# Mutating a nanobody against ribosomal protein bL17

The target was bL17, a protein of the large subunit of the bacterial ribosome.

Target sequence: MKNRKLGRDSAHRKALLRNLSTSLIVHGRIETTEKKAMELRSVADKLVTLAKRGDLHARREAAKIVFNVVADEKTGQTALQKLFDEVGPKYADRNGGYTRVIKTEMRRGDAAPMAIIEFV

The site combined a helical surface with neighbouring strands and loops. The binder was a 113-residue nanobody, numbered here sequentially rather than by an antibody scheme.

Starting nanobody: QVQLVESGGGLVQPGRSLRLSCAASGYTSGPSVMAWYRQAPGKQRELVASIFWYVGPEYADSVKGRFTISRDNGKNTVYLQMNSLKPEDTAVYYCNVMDKDYWGQGTQVTVSS

A model of the two together, with the target as the first chain:
């Protein structure tokens, strides 16, 4: 059961989307509710578009969304570095559609439909 | 099946402390967002505290400095340490996995003389 509050729900939802976006970059795929996966698709498209530009302004914009956390403990690569150094170049020749959402059909009395979102 | 079970509630005097626990089974607490909500009689359910995988916890203004959320990933458990309890903290407290929309059944906290 969810109740809406002005401001707090919006800020909290923003933090949730930032957490999921960062996790998607770090892991390449994540599981969440179908609704959140659909919301995350547009955020992910924005991030990849920024990563393809690669300039300082794009990095500053992406940093407003992607948390400054380590993505690869072996190299110390951060999530933001991974976005710009790996994800962006991977999709240099693609215009949109950088993620797919796969509905999972395994249900166990769950309250919400689940899905996987991953980079193409 | 995922199950979230809250415990640690009870009746306490103002100024005292309680520690709530939320044990999850059938679910790994990996990169997930966990939260505590509360609902007082006749009021809307409100967010109390949340703990994100990648950043530190966030708190409602009404509990900042008094409540602390923490997690033990090894035990798949989230805690809410509630200090300096006030009568207005009286509510049913619910554990929630925000990114997957799982809820516990709640534990009653009553702060009264």
């Amino acid at each position: 059961m969810k109740n809406r509050k002005l401001g707090r729900d919006s800020a909290h939802r923003k933090a949730l989307l930032r957490n999921l976006s960062t996790s998607l970059i770090v892991h390449g795929r994540i599981e969440t509710t179908e609704k959140k996966a659909m919301e995350l698709r547009s955020v992910a498209d924005k991030l990849v578009t920024l990563a393809k530009r690669g300039d300082l302004h794009a990095r500053r914009e992406a940093a407003k969304i992607v948390f400054n956390v380590v993505a690869d403990e072996k190299t110390g690569q951060t999530a933001l570095q991974k976005l710009f150094d790996e994800v962006g170049p991977k999709y240099a020749d693609r215009n949109g559609g950088y993620t797919r959402v796969i509905k999972t059909e395994m249900r166990r009395g769950d309250a919400a439909p689940m899905a996987i979102i991953e980079f193409v | 099946q995922v199950q979230l079970v809250e415990s640690g509630g009870g009746l306490v005097q103002p100024g005292r402390s309680l520690r709530l626990s939320c044990a999850a089974s059938g679910y790994t607490s990996g990169p997930s967002v966990m939260a505590w909500y509360r609902q007082a009689p006749g009021k809307q359910r409100e967010l109390v505290a949340s703990i994100f995988w990648y950043v530190g916890p966030e708190y409602a203004d009404s509990v900042k400095g008094r409540f602390t959320i923490s997690r033990d990933n090894g035990k798949n458990t989230v805690y809410l340490q509630m200090n300096s309890l006030k009568p207005e903290d009286t509510a049913v407290y619910y554990c929630n996995v925000m990114d997957k929309d799982y809820w516990g059944q709640g534990t009653q906290v009553t702060v009264s003389s």

In the starting model, CDR1 and CDR2 lay mainly along the target's helical stretch from His12 to Ser23, while CDR3 reached the strand at Glu31 and Thr32. All structures and binding outcomes were computed, and none was measured. Each variant was built on and compared with the parent, the best design at that point. Mutations always refer to the nanobody.

## Ser50 to Asp and Asp101 to Met

This pair decreased predicted affinity sharply. In the parent, Ser50 of CDR2 hydrogen-bonded to target His12, and Asp101 of CDR3 rested on target Ala112. The variant could not be placed reliably, and neither mutation could be blamed individually.

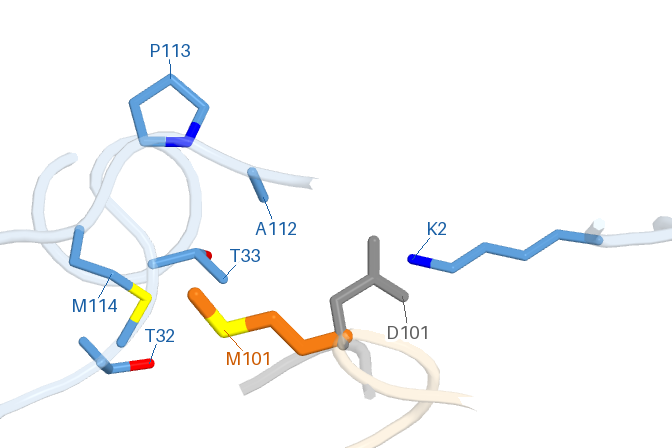
Asp101 to Met near target Ala112 and Met114, with the old side chain gray, the new one orange and target residues blue. Only one of the repeated predictions is pictured each time, with dashes for its possible hydrogen bonds; the description keeps to bonds found in a majority of the models.

## Asp99 to Gln

Glutamine at this CDR3 position was predicted to weaken binding. Asp99 had lain against target Leu20 and made a backbone hydrogen bond to target Thr32. No trustworthy pose emerged with the neutral amide, hinting that the negative charge mattered.

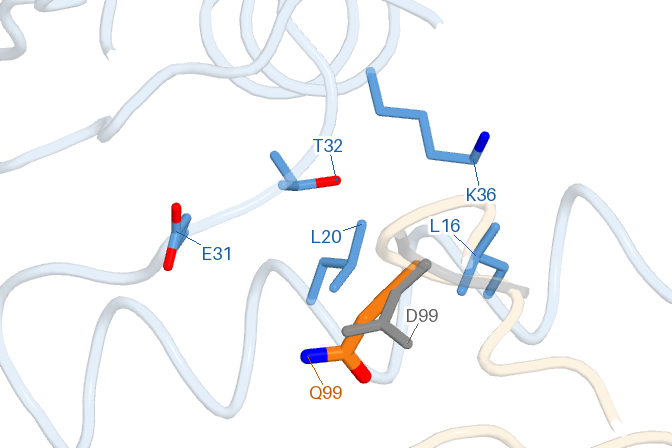
Asp99 to Gln, with target Leu20, Thr32 and Lys36.

## Phe52 to Asp and Tyr102 to Ile

The double mutant underperformed badly in silico. Phe52 of CDR2 had covered target His12, Ala15, Leu16 and Asn19, whereas Tyr102 of CDR3 had no consistent contact. The variant's placement was uncertain. A charge on that partly nonpolar patch was the likelier cause, though the pair did not isolate it.

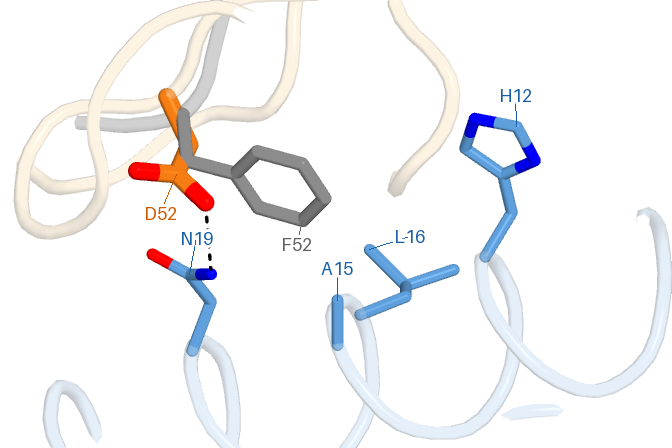
Phe52 to Asp, with target His12, Ala15, Leu16 and Asn19.

## Phe52 to Ile

Isoleucine left predicted affinity about the same. The nanobody shifted, and Ile52 met target Thr22 and Ser23 instead of the old patch. Binder Tyr37 and Ser50 gained hydrogen bonds to target His12 and Asn19, respectively, while binder Val33, Leu47 and Tyr54 each lost some packing. These changes apparently balanced, and the parent was kept.

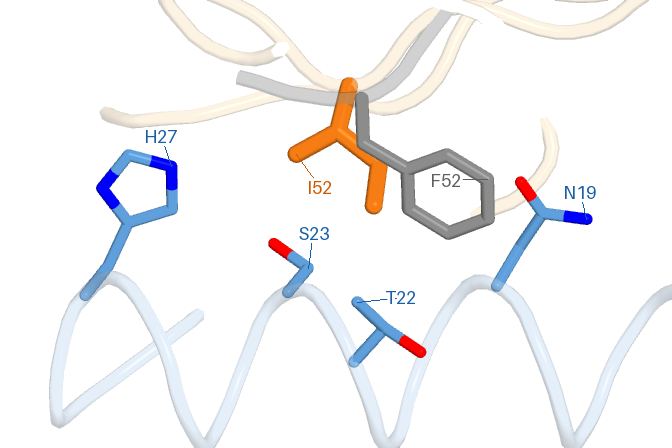
Phe52 to Ile, with target Asn19, Thr22 and Ser23.

## Pro31 to Phe

By the score, this CDR1 variant was level with the parent. Pro31 had touched target Ser23 and His27, but the phenylalanine found no lasting contact. The proline's packing therefore seemed dispensable, although the mutation was not adopted.

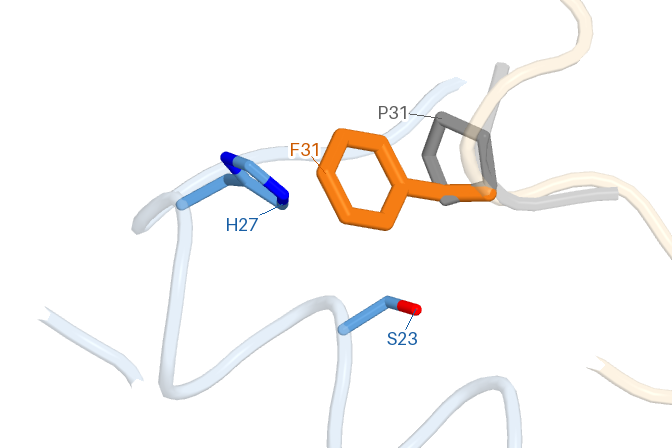
Pro31 to Phe, with target Ser23 and His27.

## Phe52 to Glu

With glutamate here, the nanobody was predicted to bind far more weakly. No reliable pose replaced the one in which the ring covered target Ala15 and Leu16. Since isoleucine had been tolerated, the likely problem was the cost of stripping water from a carboxylate against nonpolar surface.

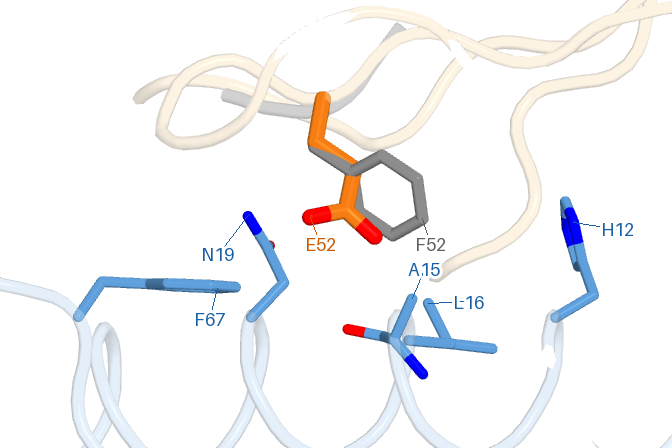
Phe52 to Glu, with target His12, Ala15, Leu16 and Asn19.

## Tyr54 to His and Lys100 to Leu

These mutations were far inferior by the score. Tyr54 of CDR2 had spanned target Asn19, Thr22, Ser23, Phe67 and Val69 and hydrogen-bonded to target His27. Lys100 of CDR3 had bonded to the backbone of target Glu31 and leaned on target Met114. Histidine offered a smaller, more polar ring and leucine lacked the amine, but without a dependable pose their effects remained unresolved.

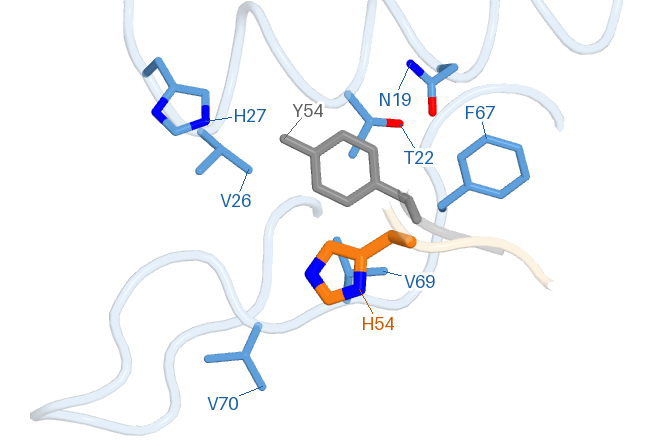
Tyr54 to His, with target Asn19, Thr22, Phe67 and Val69.

## Val33 to Phe

Predicted binding was essentially unchanged. Val33 of CDR1 sat on target Leu16 and Asn19, and phenylalanine kept both while also reaching target Leu20. There was evidently room for a ring, but the wider contact brought no benefit, so valine stayed.

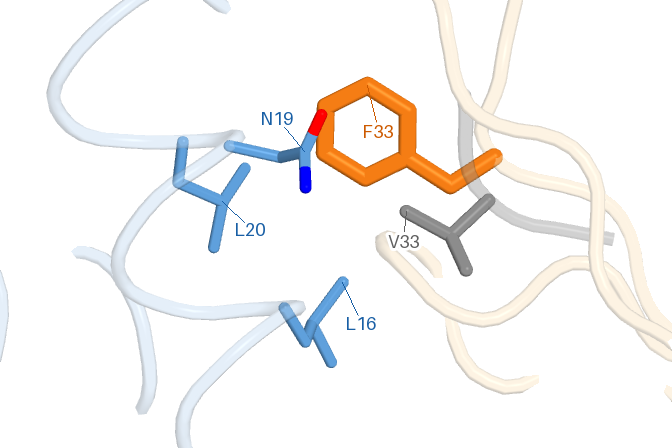
Val33 to Phe, with target Leu16, Asn19 and Leu20.

## Ser50 to Arg and Asp99 to Asn

Predicted affinity decreased greatly for this combination. A bulky cation replaced the small serine that bonded to target His12, and the acid beside target Leu20 and Thr32 became neutral. Either could have clashed with the site's basic character, and the pose was too uncertain to tell which.

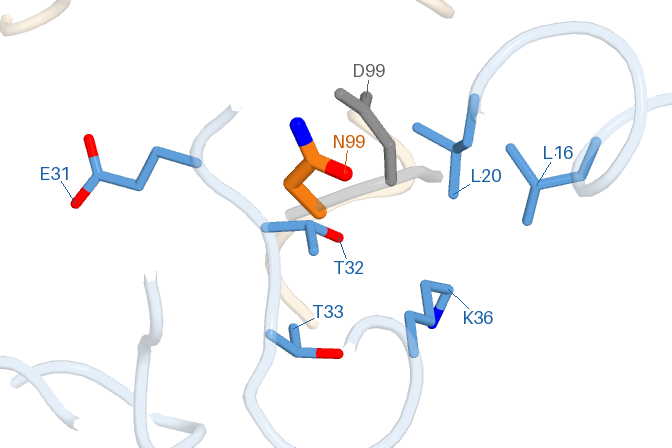
Asp99 to Asn, with target Leu20, Thr32 and Lys36.

## Asp99 to Trp

Tryptophan was predicted to weaken binding severely. Although aspartate had touched the nonpolar target Leu20, the large indole produced no credible complex. As with glutamine, the charge was lost, and the added bulk may have crowded the backbone bond to target Thr32.

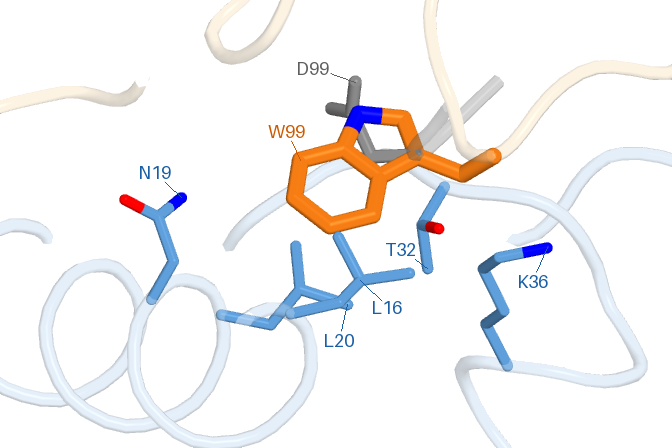
Asp99 to Trp, with target Leu16, Leu20 and Thr32.

## Tyr54 to Asn

This variant underperformed the parent in silico. Its binding mode was unresolved, but a short polar amide probably could not replace the tyrosine ring against target Phe67 and Val69.

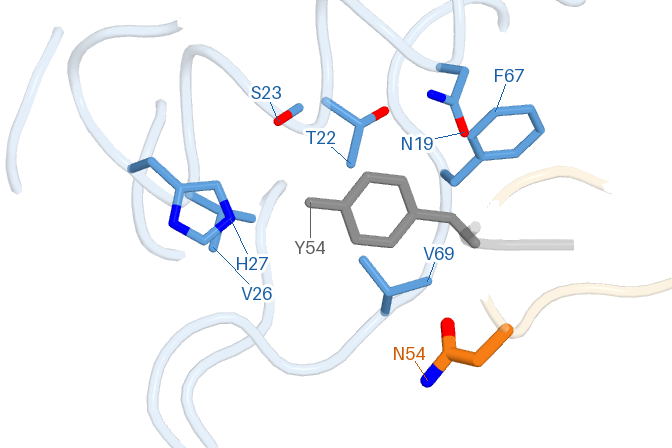
Tyr54 to Asn, with target Thr22, Phe67 and Val69.

## Pro31 to Tyr and Tyr54 to His

Together these were predicted to bind more weakly. Both original residues had contacted target Ser23 and His27, and the variant had no well-defined pose. Because position 31 had tolerated phenylalanine, suspicion fell on the histidine, which was never tested alone.

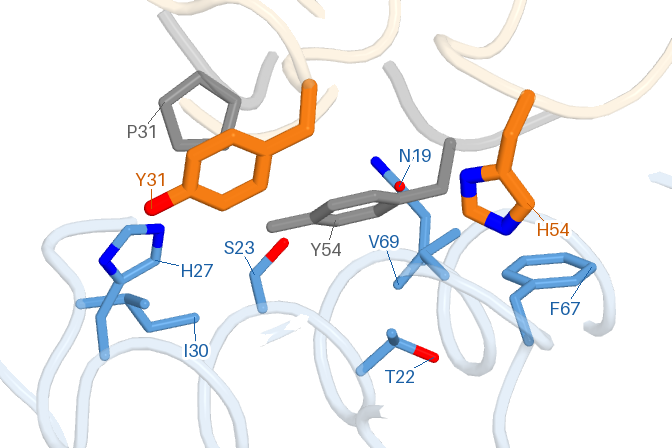
Pro31 to Tyr and Tyr54 to His, with target Ser23, His27 and Phe67.

## Met98 to Glu

Predicted affinity increased with this CDR3 mutation. Met98 had rested on target His12 and made a backbone hydrogen bond to target Lys36. Glu98 lost that bond but kept the packing and hydrogen-bonded to the histidine. A carboxylate suits an imidazole donor, which plausibly explained the gain. This variant became the parent.

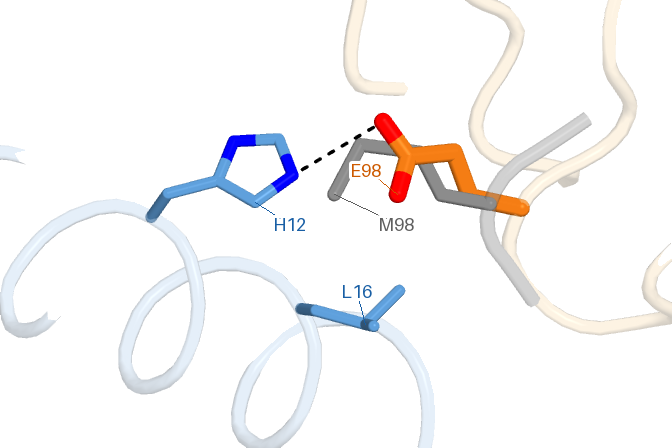
Met98 to Glu, with target His12 and Leu16.

## Val55 to Gly and Asp99 to Glu

The pair outperformed the parent in silico. In CDR2, glycine gave up most of valine's contact with target Phe67. Glu99 kept the charge, the packing on target Leu20 and the bond to target Thr32, and added a backbone-to-backbone hydrogen bond with target Thr33. Both mutations were carried forward, with the credit undivided.

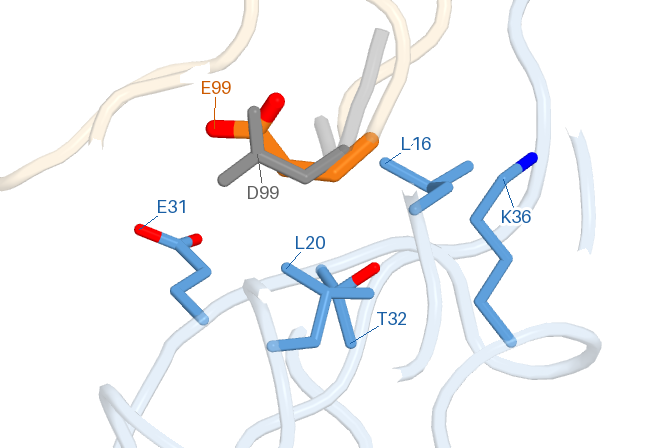
Asp99 to Glu, with target Leu20, Thr32 and Lys36.

## Gly55 to Asp and Glu99 to Asp

These mutations made little difference to predicted affinity. Asp55 restored packing on target Phe67. Asp99 lost target Leu20 but held the bonds to target Thr32 and Thr33, so the latter did not require glutamate. Binder Val33 also left target Asn19. Either acid seemed acceptable at 99, and the parent was retained.

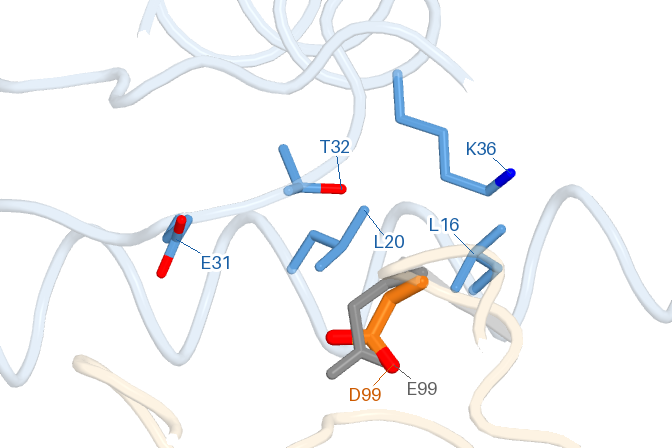
Glu99 to Asp, with target Leu20, Thr32 and Lys36.

## Ser32 to Leu

Leucine in this CDR1 position was predicted to strengthen binding. Serine had made no persistent contact, whereas Leu32 settled against target Asn19, Leu20 and Ser23, probably burying nonpolar helix surface.

The pose also moved. Binder Val33 left target Leu16 and Asn19, and binder Pro31 left target His27. Meanwhile, binder Glu98 firmed up its packing on target His12, and binder Lys100 regained its bond to the backbone of target Glu31. Leu32 joined the parent.

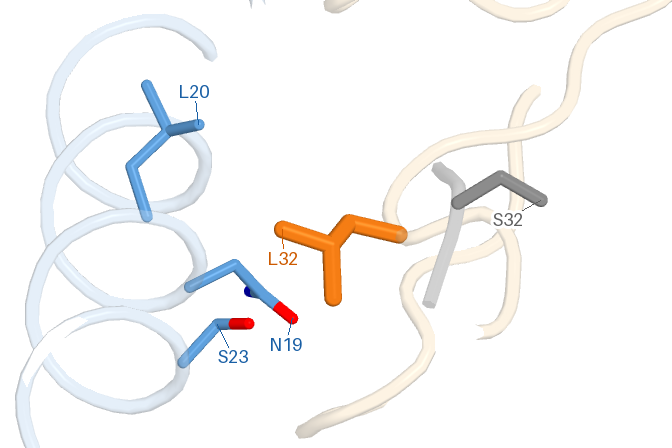
Ser32 to Leu, with target Asn19, Leu20 and Ser23.

## Tyr54 to Phe

Removing the hydroxyl had no clear effect on the score. Tyr54 no longer bonded to target His27 in this parent, and Phe54 reproduced its backbone bond to target Asn19 and its packing on target Asn19, Thr22, Phe67 and Val69. The nonpolar ring appeared to be what mattered. Tyrosine remained.

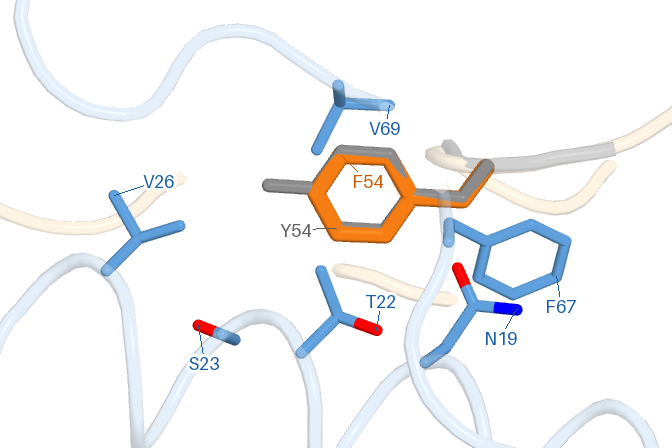
Tyr54 to Phe, with target Asn19, Thr22, Phe67 and Val69.

## Pro31 to Ile and Trp53 to Arg

This variant was superior by the score. Its mutated side chains did not explain why: position 31 stayed clear of the target, and position 53 in CDR2 only grazed target Asn19, before and after.

Elsewhere, target Arg8 gained a salt bridge with binder Glu98 and a hydrogen bond with framework Tyr37. Framework Leu47 packed on target His12, while binder Lys100 lost its bond to target Glu31. The effect was probably indirect, and both mutations were kept.

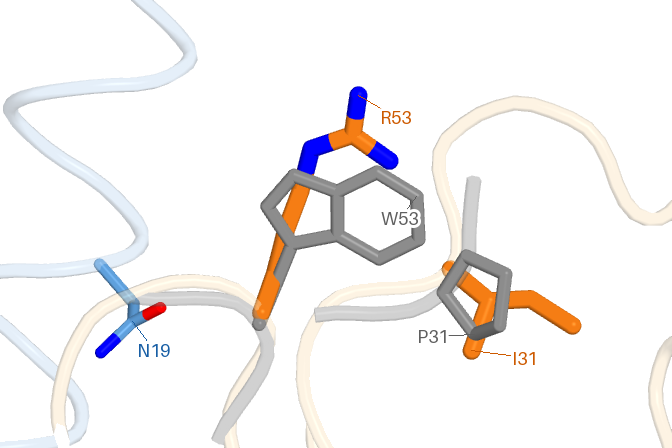
Pro31 to Ile and Trp53 to Arg, with target Asn19.

## The resulting nanobody

That variant was the best overall, carrying Ile31, Leu32, Arg53, Gly55, Glu98 and Glu99. It had a confidently modelled interface and was predicted to bind far more tightly than the starting design.

Final nanobody: QVQLVESGGGLVQPGRSLRLSCAASGYTSGILVMAWYRQAPGKQRELVASIFRYGGPEYADSVKGRFTISRDNGKNTVYLQMNSLKPEDTAVYYCNVEEKDYWGQGTQVTVSS

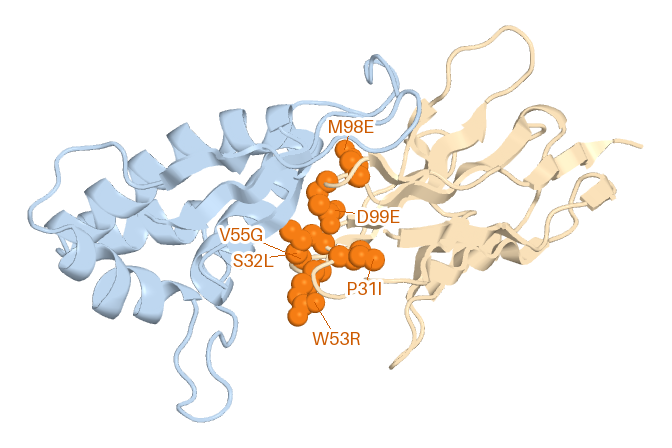
The final complex, with the target pale blue, the binder pale orange and side chains that differ from the start as orange spheres.

## What the predictions favor against bL17

Along the helix, the predictions favored nonpolar side chains: binder Leu32 on target Leu20 and Ser23, Phe52 over target Ala15 and Leu16, and tyrosine or phenylalanine at 54 against target Phe67 and Val69.

Near the target's basic residues, they favored acids. Binder Glu98 engaged target Arg8 and His12, supported by binder Tyr37 at the arginine and binder Leu47 and Glu58 at the histidine. Position 99 suited glutamate or aspartate, with backbone bonds to target Thr32 and Thr33. Binder Lys100, Asp101 and Tyr102 completed the interface around target Arg107, Ala112 and Met114.

The predictions argued against acids at binder position 52, a small polar residue at 54, and neutral replacements at 99, especially bulky ones. Replacing Ser50 with a charged residue also fared poorly, though only paired mutations were tried. Positions 31, 33 and 55 seemed more forgiving, and extra contact alone did not guarantee higher predicted affinity.